User: The target is an SCP2 domain-containing protein from Acidimicrobiales: MAQFLSEDWIEQAKAIREEYRGKAGDPPHAMKMNLNVKECPDGVGDGGVVEAHIDSTGEEMEMELGHLDSPELTVTLPYDVARSILVEGNPQAGMQAFMSGKIVVTGDMTKLMAMQNGAVDPVQLEIAGKIKDITDA
The starting binder is a 67-residue minibinder: SNEARRELEEALESLKEEFEERLEEIRRRAREEGKSEEEEEREIAPARIEYIIAKALIKIFYRAFSQ

Predicted starting complex, target first:
């Protein structure tokens, strides 16, 4: 069990994802997105922030720490909101946070909107479940 | 797992219901105020965009954290 987005959590999540390398379907759309998770608790991130990026231009969607130099868009959201969506199974918190301005999107909004299409791959759902299982409550 | 699938499906259904409630509120107010169809659509469009973005972010997080 590890705290969401801690270094230990990231290492365990990477190990889980590696077990499924090559088994998920193609990403629905090509996108390069930077991500900032802010207001992180003590011991997570640097100065309360985790910087990451998501790249779906290859055969599989990839998520890594650090920012891309030339992203198409950047999403910034609070740690508690990100945790609510992924760990607590409460994505309504995500919609409420977006409607109240807590989730900030800058850049090519049309790339983001395209990602609402298509089902989440069953392999991706299996991985998400395993990552939830290793995450502290 | 089946738990993650159920949680995602419930989340997407909840978002759809919240969006539909917002649409009904907008339409009700438009009827009460005698707004044209164009005026009504101008209020609906932002709500629809918010719904699409919320749905996209949820799917991105499930897809990205599973990579």
């Amino acid at each position: 069990m590890a705290q969401f987005l801690s270094e230990d959590w990231i290492e365990q999540a990477k190990a889980i994802r590696e077990e499924y390398r090559g088994k998920a379907g193609d990403p629905p759309h090509a996108m390069k997105m930077n991500l900032n998770v802010k207001e992180c608790p003590d011991g997570v991130g640097d100065g309360g922030v985790v910087e990451a990026h998501i790249d779906s231009t290859g055969e599989e969607m990839e998520m890594e720490l650090g920012h891309l130099d030339s992203p198409e868009l950047t999403v910034t959201l609070p740690y508690d909101v990100a945790r609510s969506i992924l760990v607590e199974g409460n994505p309504q918190a995500g919609m409420q946070a977006f409607m109240s301005g807590k989730i900030v999107v800058t850049g090519d909004m049309t790339k983001l909107m395209a990602m609402q299409n298509g089902a989440v791959d069953p392999v991706q759902l299996e991985i998400a479940g395993k990552i939830k299982d290793i995450t502290d409550a | 797992s089946n738990e993650a699938r159920r949680e995602l499906e419930e989340a997407l259904e909840s978002l759809k219901e919240e969006f539909e409630e917002r649409l009904e509120e907008i339409r009700r107010r438009a009827r009460e105020e005698g707004k044209s169809e164009e005026e009504e659509e101008r209020e609906i469009a932002p709500a629809r965009i918010e719904y699409i973005i919320a749905k996209a972010l949820i799917k991105i997080f499930y897809r990205a954290f599973s990579q």
How does it sit?

Reply: Its second helix lies along a largely hydrophobic surface, running from target F98 and M99 past the M115 to V120 stretch to W9 and M63. Its first helix covers target P91, M95 and L125. All structures and effects here come from computation, not experiment.

User: Do P46A, A56L and R63E together reduce the binder's hold?

Reply: Yes, the predicted hold is reduced. No reliable pose emerges, so the cause is unclear. In the second helix, P46 has no steady contact, A56 nestles against target L112, M115 and Q116, and R63 hydrogen-bonds to the target backbone at M115 and N117 to A119, which glutamate cannot mimic.

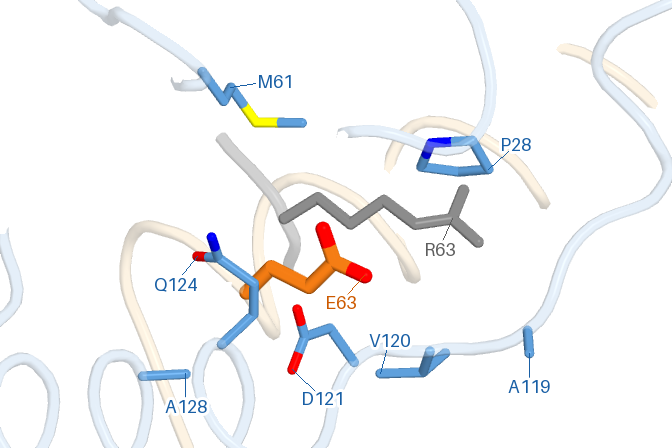
R63E near target P28, M61 and Q124, with the old side chain gray, the new orange and target residues blue. Each close-up shows one of several predicted models, with close polar atoms joined by dashes; some don't hold up in repeat predictions, and the text doesn't count them.

User: In which direction does F65H push binding?

Reply: Downward, as predicted, and the pose becomes uncertain. F65, near the binder's tail, rests among target F4, W9, M63 and L86, a greasy patch that probably disfavors polar histidine.

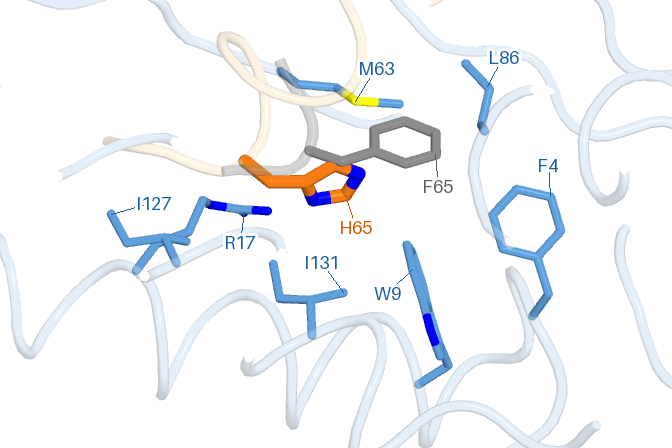
F65H with target F4, W9, M63 and L86.

User: Should K59A go into affinity maturation?

Reply: No, it is predicted to undermine binding, with no dependable pose. From the second helix, K59 hydrogen-bonds to the backbone of target Q116 and G118, beyond alanine's reach.

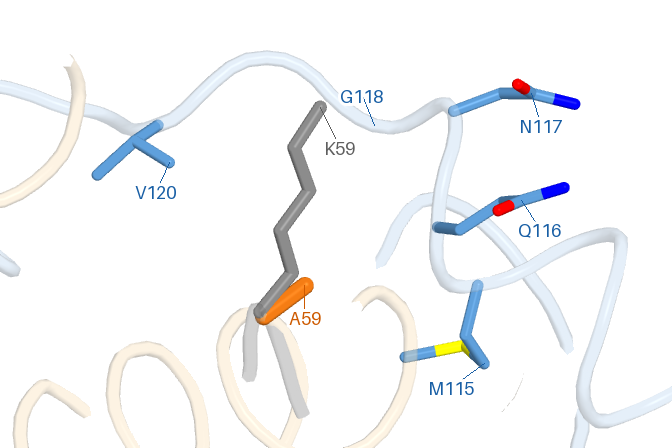
K59A with target Q116, G118 and V120.

User: Does K59R loosen the hold?

Reply: Yes, the modelled hold weakens, again without a trustworthy pose. Arginine keeps the charge, so lysine's size and bonding geometry seem to matter.

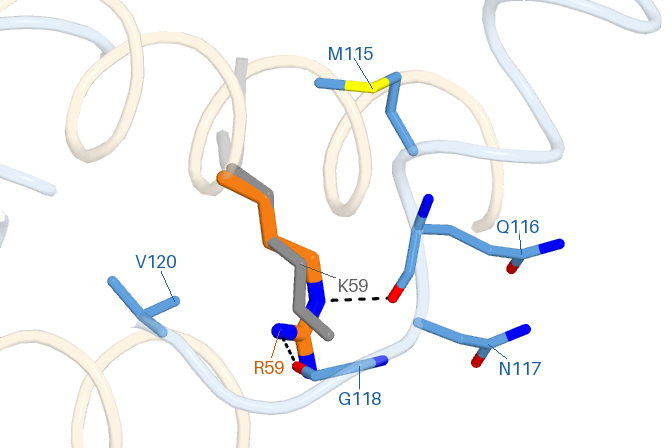
K59R with target Q116, G118 and V120.

User: Which way does A54L move binding?

Reply: Upward, by prediction. In the second helix, alanine touches only target M95, while leucine also reaches G94 and F98. Filling that space apparently outweighs contacts lost elsewhere with target P91 and I103. This variant becomes the working design.

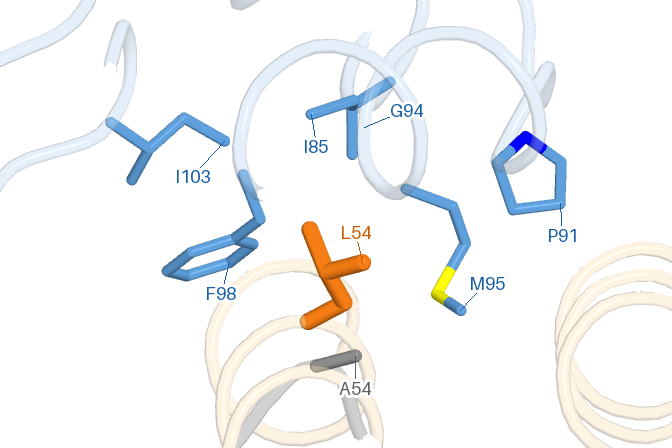
A54L with target G94, M95 and F98.

User: Is R63I worth taking forward?

Reply: No, it is expected to undermine binding. Isoleucine still meets target M61, V120 and Q124, but loses P28 and all of arginine's backbone hydrogen bonds, which suggests that hydrophobic contact cannot replace them.

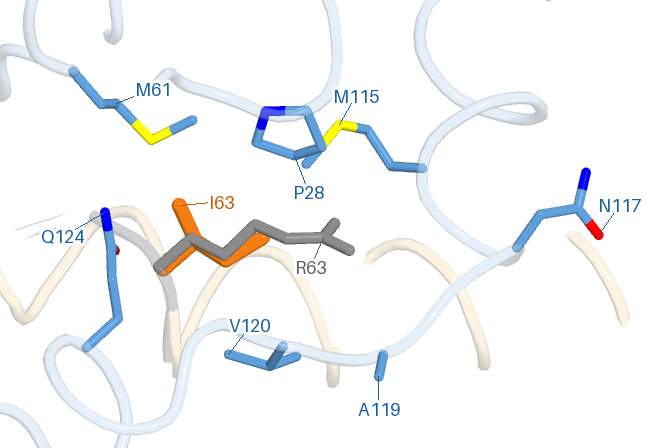
R63I with target M61, M115, N117, A119 and Q124.

User: Does A11L weaken the hold?

Reply: No, the predicted hold becomes firmer. Alanine, in the first helix, only grazes target G89 and P91, whereas leucine settles against both, plausibly closing a gap. L11 joins the working design.

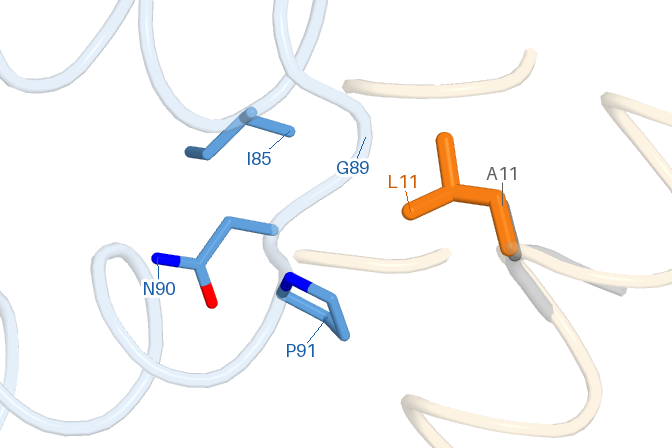
A11L with target G89 and P91.

User: Where does E50G send binding?

Reply: Upward, in the prediction. Glutamate in the second helix leans on target F98, which glycine hardly reaches. However, binder A47 gains target M99 and binder I49 gains F98, so removing the side chain may let its neighbors approach. G50 is kept.

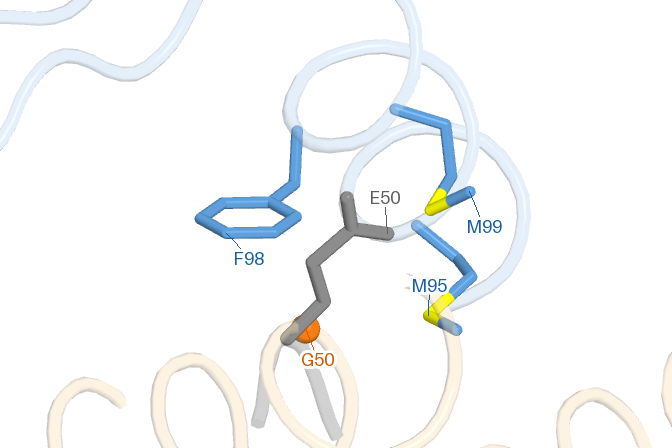
E50G with target M95, F98 and M99.

User: Does S66A belong in affinity maturation?

Reply: It is optional, since predicted binding is about the same. At the second helix's end, both residues touch target Q124 and I127, so the hydroxyl seems dispensable. The working design keeps serine.

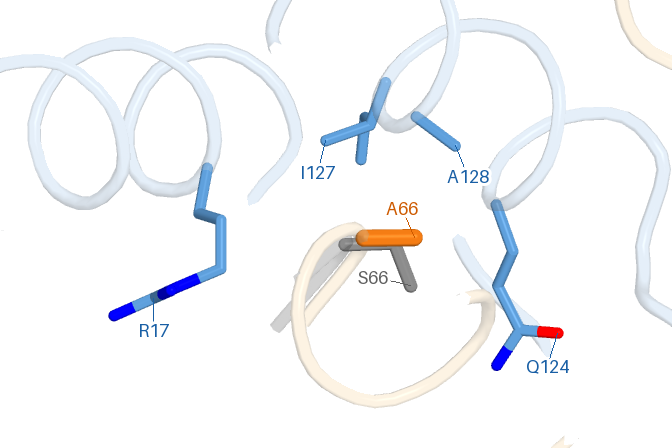
S66A with target Q124 and I127.

User: Do L8M, A64V and Q67K reduce the hold?

Reply: Yes, the computed hold drops. In the first helix, M8 keeps leucine's partners, target V120 and L125. At the tail, V64 adds target M61, K67 loses glutamine's backbone hydrogen bond to target R17, and binder F65 leaves target M63. The tail may be disturbed, but no replacement can be singled out.

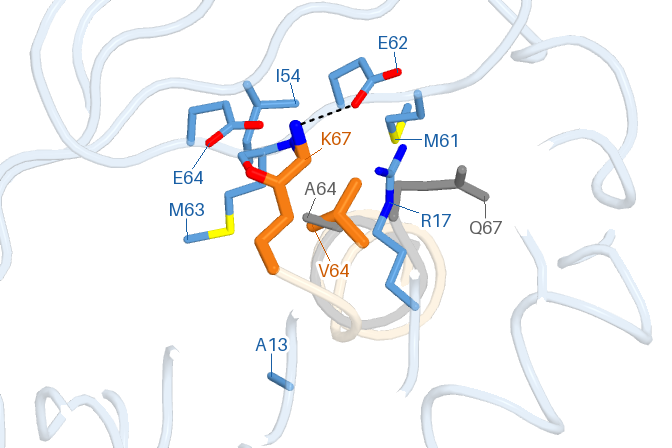
Q67K and A64V near target R17, I54 and M63, with the old binder laid onto the new pose.

User: In which direction do P46K and S66A push binding?

Reply: Upward, as modelled, and both enter the working design. Proline in the second helix only brushes target F98 and M99, while lysine lies against M99 and hydrogen-bonds to its backbone. A66 keeps serine's contacts and is neutral alone, so K46 probably supplies the gain.

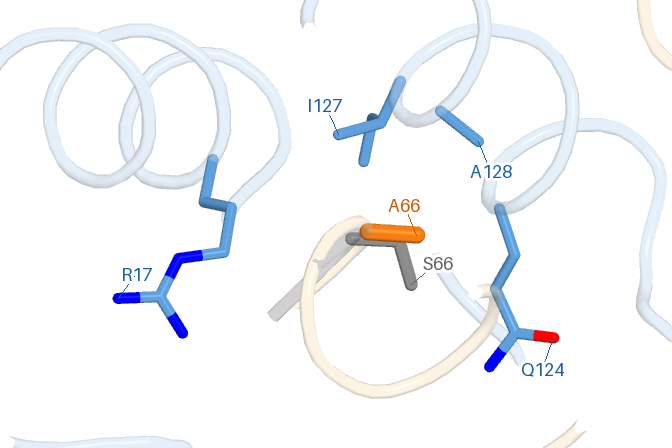
S66A with target Q124, I127 and A128.

User: Should K46L, I53V and A64S go forward?

Reply: They are optional, with binding predicted to stay level, and are not adopted. L46 trades the hydrogen bond for contact with target F98. The shorter V53 keeps target F98 and L112 but loses V105 and M109, and S64 loses target M61. Their effects may be small or may cancel.

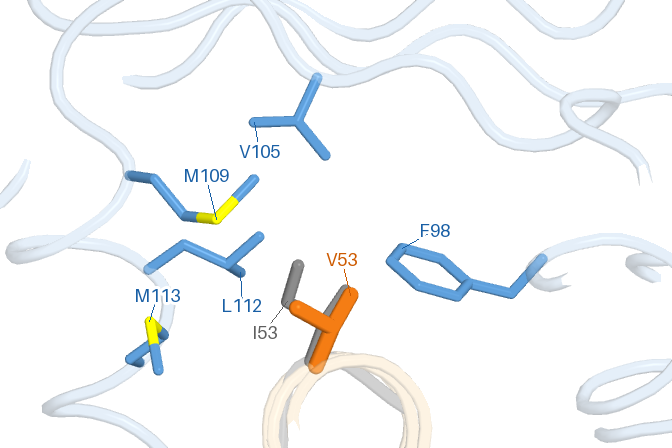
I53V with target F98, V105, M109 and L112.

User: Does L8K loosen the hold?

Reply: Yes, the predicted hold falls sharply. Lysine still touches target V120 and L125, but burying a charge between them is probably costly. Binder E7, L57 and K59 also lose contacts.

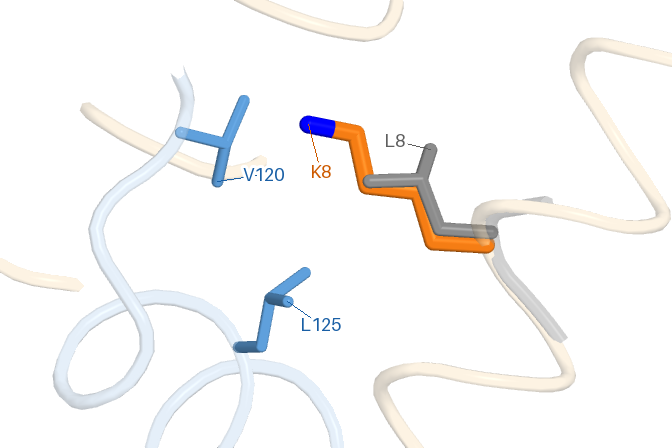
L8K with target V120 and L125.

User: Which way does S14A move binding?

Reply: Nowhere, as predicted binding stays about level. Either residue in this first-helix position touches target P91, and the working design is unchanged.

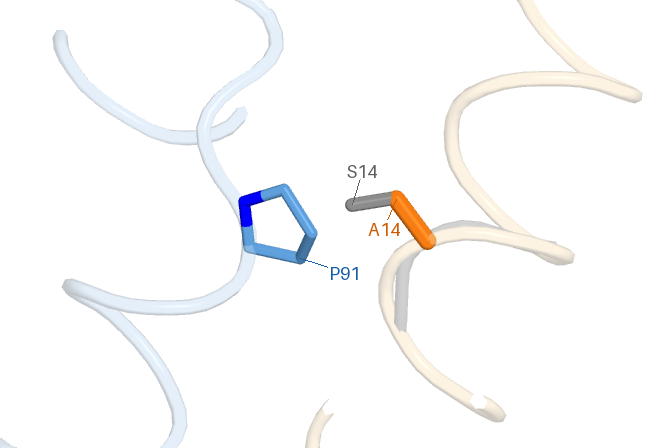
S14A with target P91.

User: Should A4S, S14A and R22M go into affinity maturation?

Reply: Yes, they are predicted to boost binding, and all are kept. In the first helix, S4 adds a hydrogen bond to the backbone of target L125. M22 gives up arginine's bond to target Q96 but spans M95 and M99, a good nonpolar match. A14 is neutral alone, so the gain likely comes from S4, M22 or both.

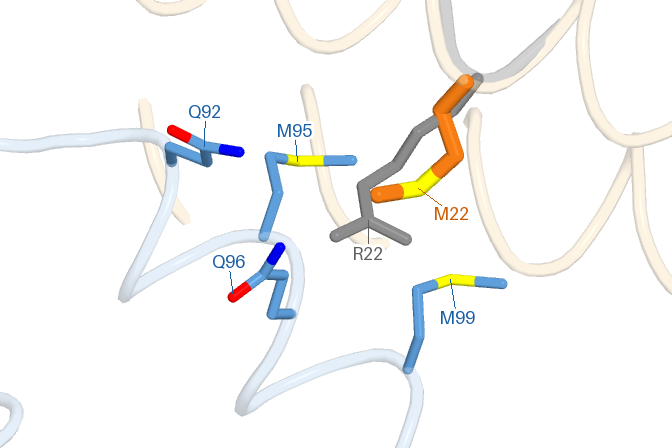
R22M with target M95, Q96 and M99.

User: Do A14V and G50I reduce the hold?

Reply: Yes, the modelled hold is greatly reduced. V14 still touches target P91. I50 presses on target M95 and F98, while binder K46 and A47 lose M99. This fits the idea that bulk at 50 holds the helix away, though V14 may contribute.

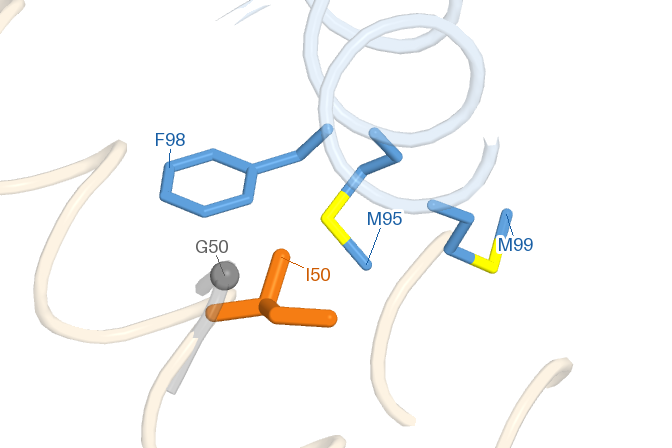
G50I with target M95, F98 and M99.

User: Where do E18D and A56V send binding?

Reply: Downward, by prediction. The shorter D18, in the first helix, bonds to the backbone of target Q92 but loses M95. V56 keeps alanine's partners, yet binder K55 and K59 lose close contact with target Q116, and binder L57 with L112. Crowding is plausible, but either replacement could be responsible.

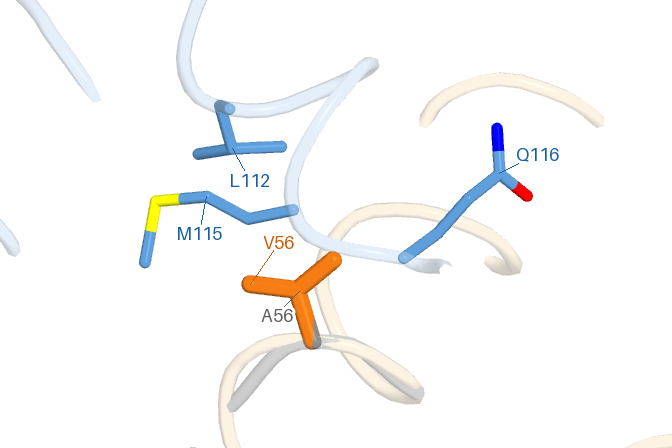
A56V with target L112, M115 and Q116.

User: Are L15F, A56T and Q67N worth taking forward?

Reply: No, they are predicted to undermine binding severely. F15 leaves target M95 for I85 and N90, T56 loses target Q116, and N67 settles on target E60 and M61, which glutamine only skims. Binder S4, L8 and L11 all lose interactions, suggesting a shifted first helix, though the blame cannot be divided.

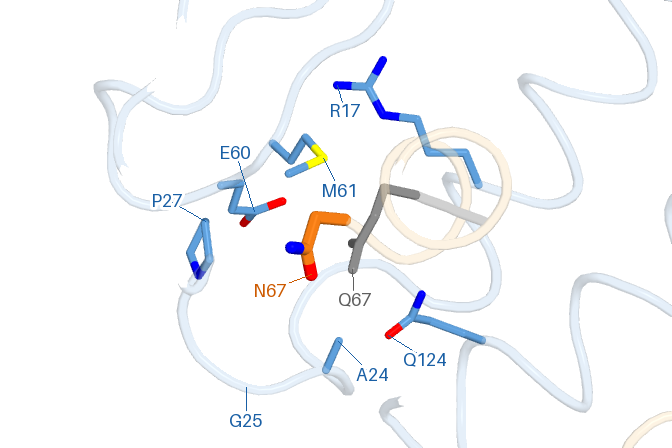
Q67N with target R17, E60 and M61.

User: Does F61N weaken the hold?

Reply: Yes, the expected hold is weaker. From the second helix, phenylalanine reaches target L35, I54 and L86. Asparagine keeps only L86, probably leaving a hydrophobic pocket underfilled.

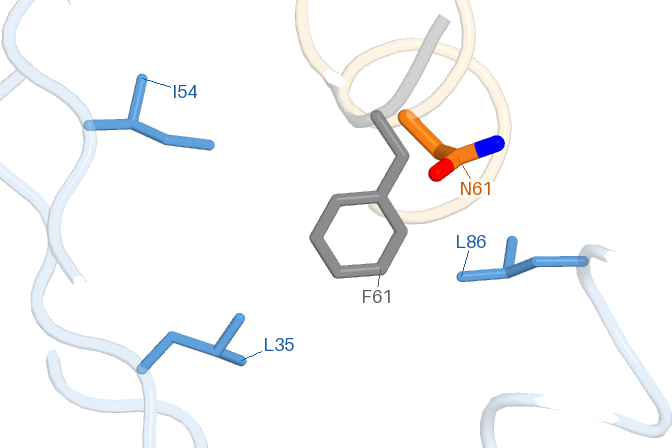
F61N with target L35, I54 and L86.

User: Which design is best overall?

Reply: The working design, carrying A4S, A11L, S14A, R22M, P46K, E50G, A54L and S66A, has a confidently modelled interface and is predicted to bind far better than the start.
Its sequence is: SNESRRELEELLEALKEEFEEMLEEIRRRAREEGKSEEEEEREIAKARIGYIILKALIKIFYRAFAQ

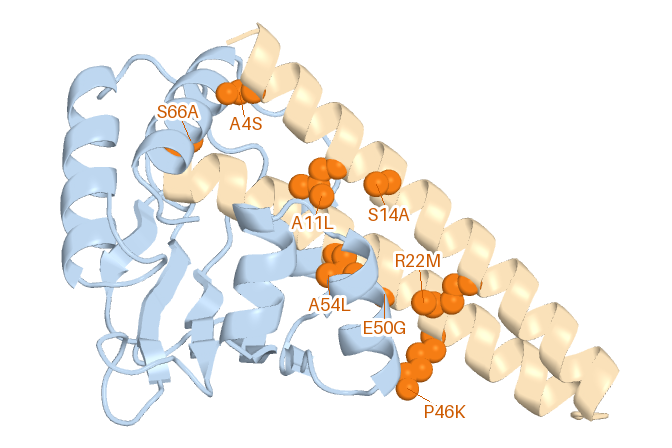
The whole final complex, with the target pale blue, the binder pale orange and side chains that differ from the start as orange spheres.

User: What does this target want from a binder?

Reply: The predictions favor large hydrophobic side chains at binder positions 8, 61 and 65, with leucines at 11 and 54 filling space near target P91 and M95. They also favor K59 and R63, which bond to the target backbone between M115 and A119. Position 50 does best as glycine, and lysine at 46 appears helpful. From combined variants only, S4, M22 and a small residue at 56 look suitable, while 14 and 66 accept serine or alanine.

The predictions argue against charge at 8, polar residues at 61 or 65, replacing K59 or R63 and, less certainly, bulk at 50 or 56.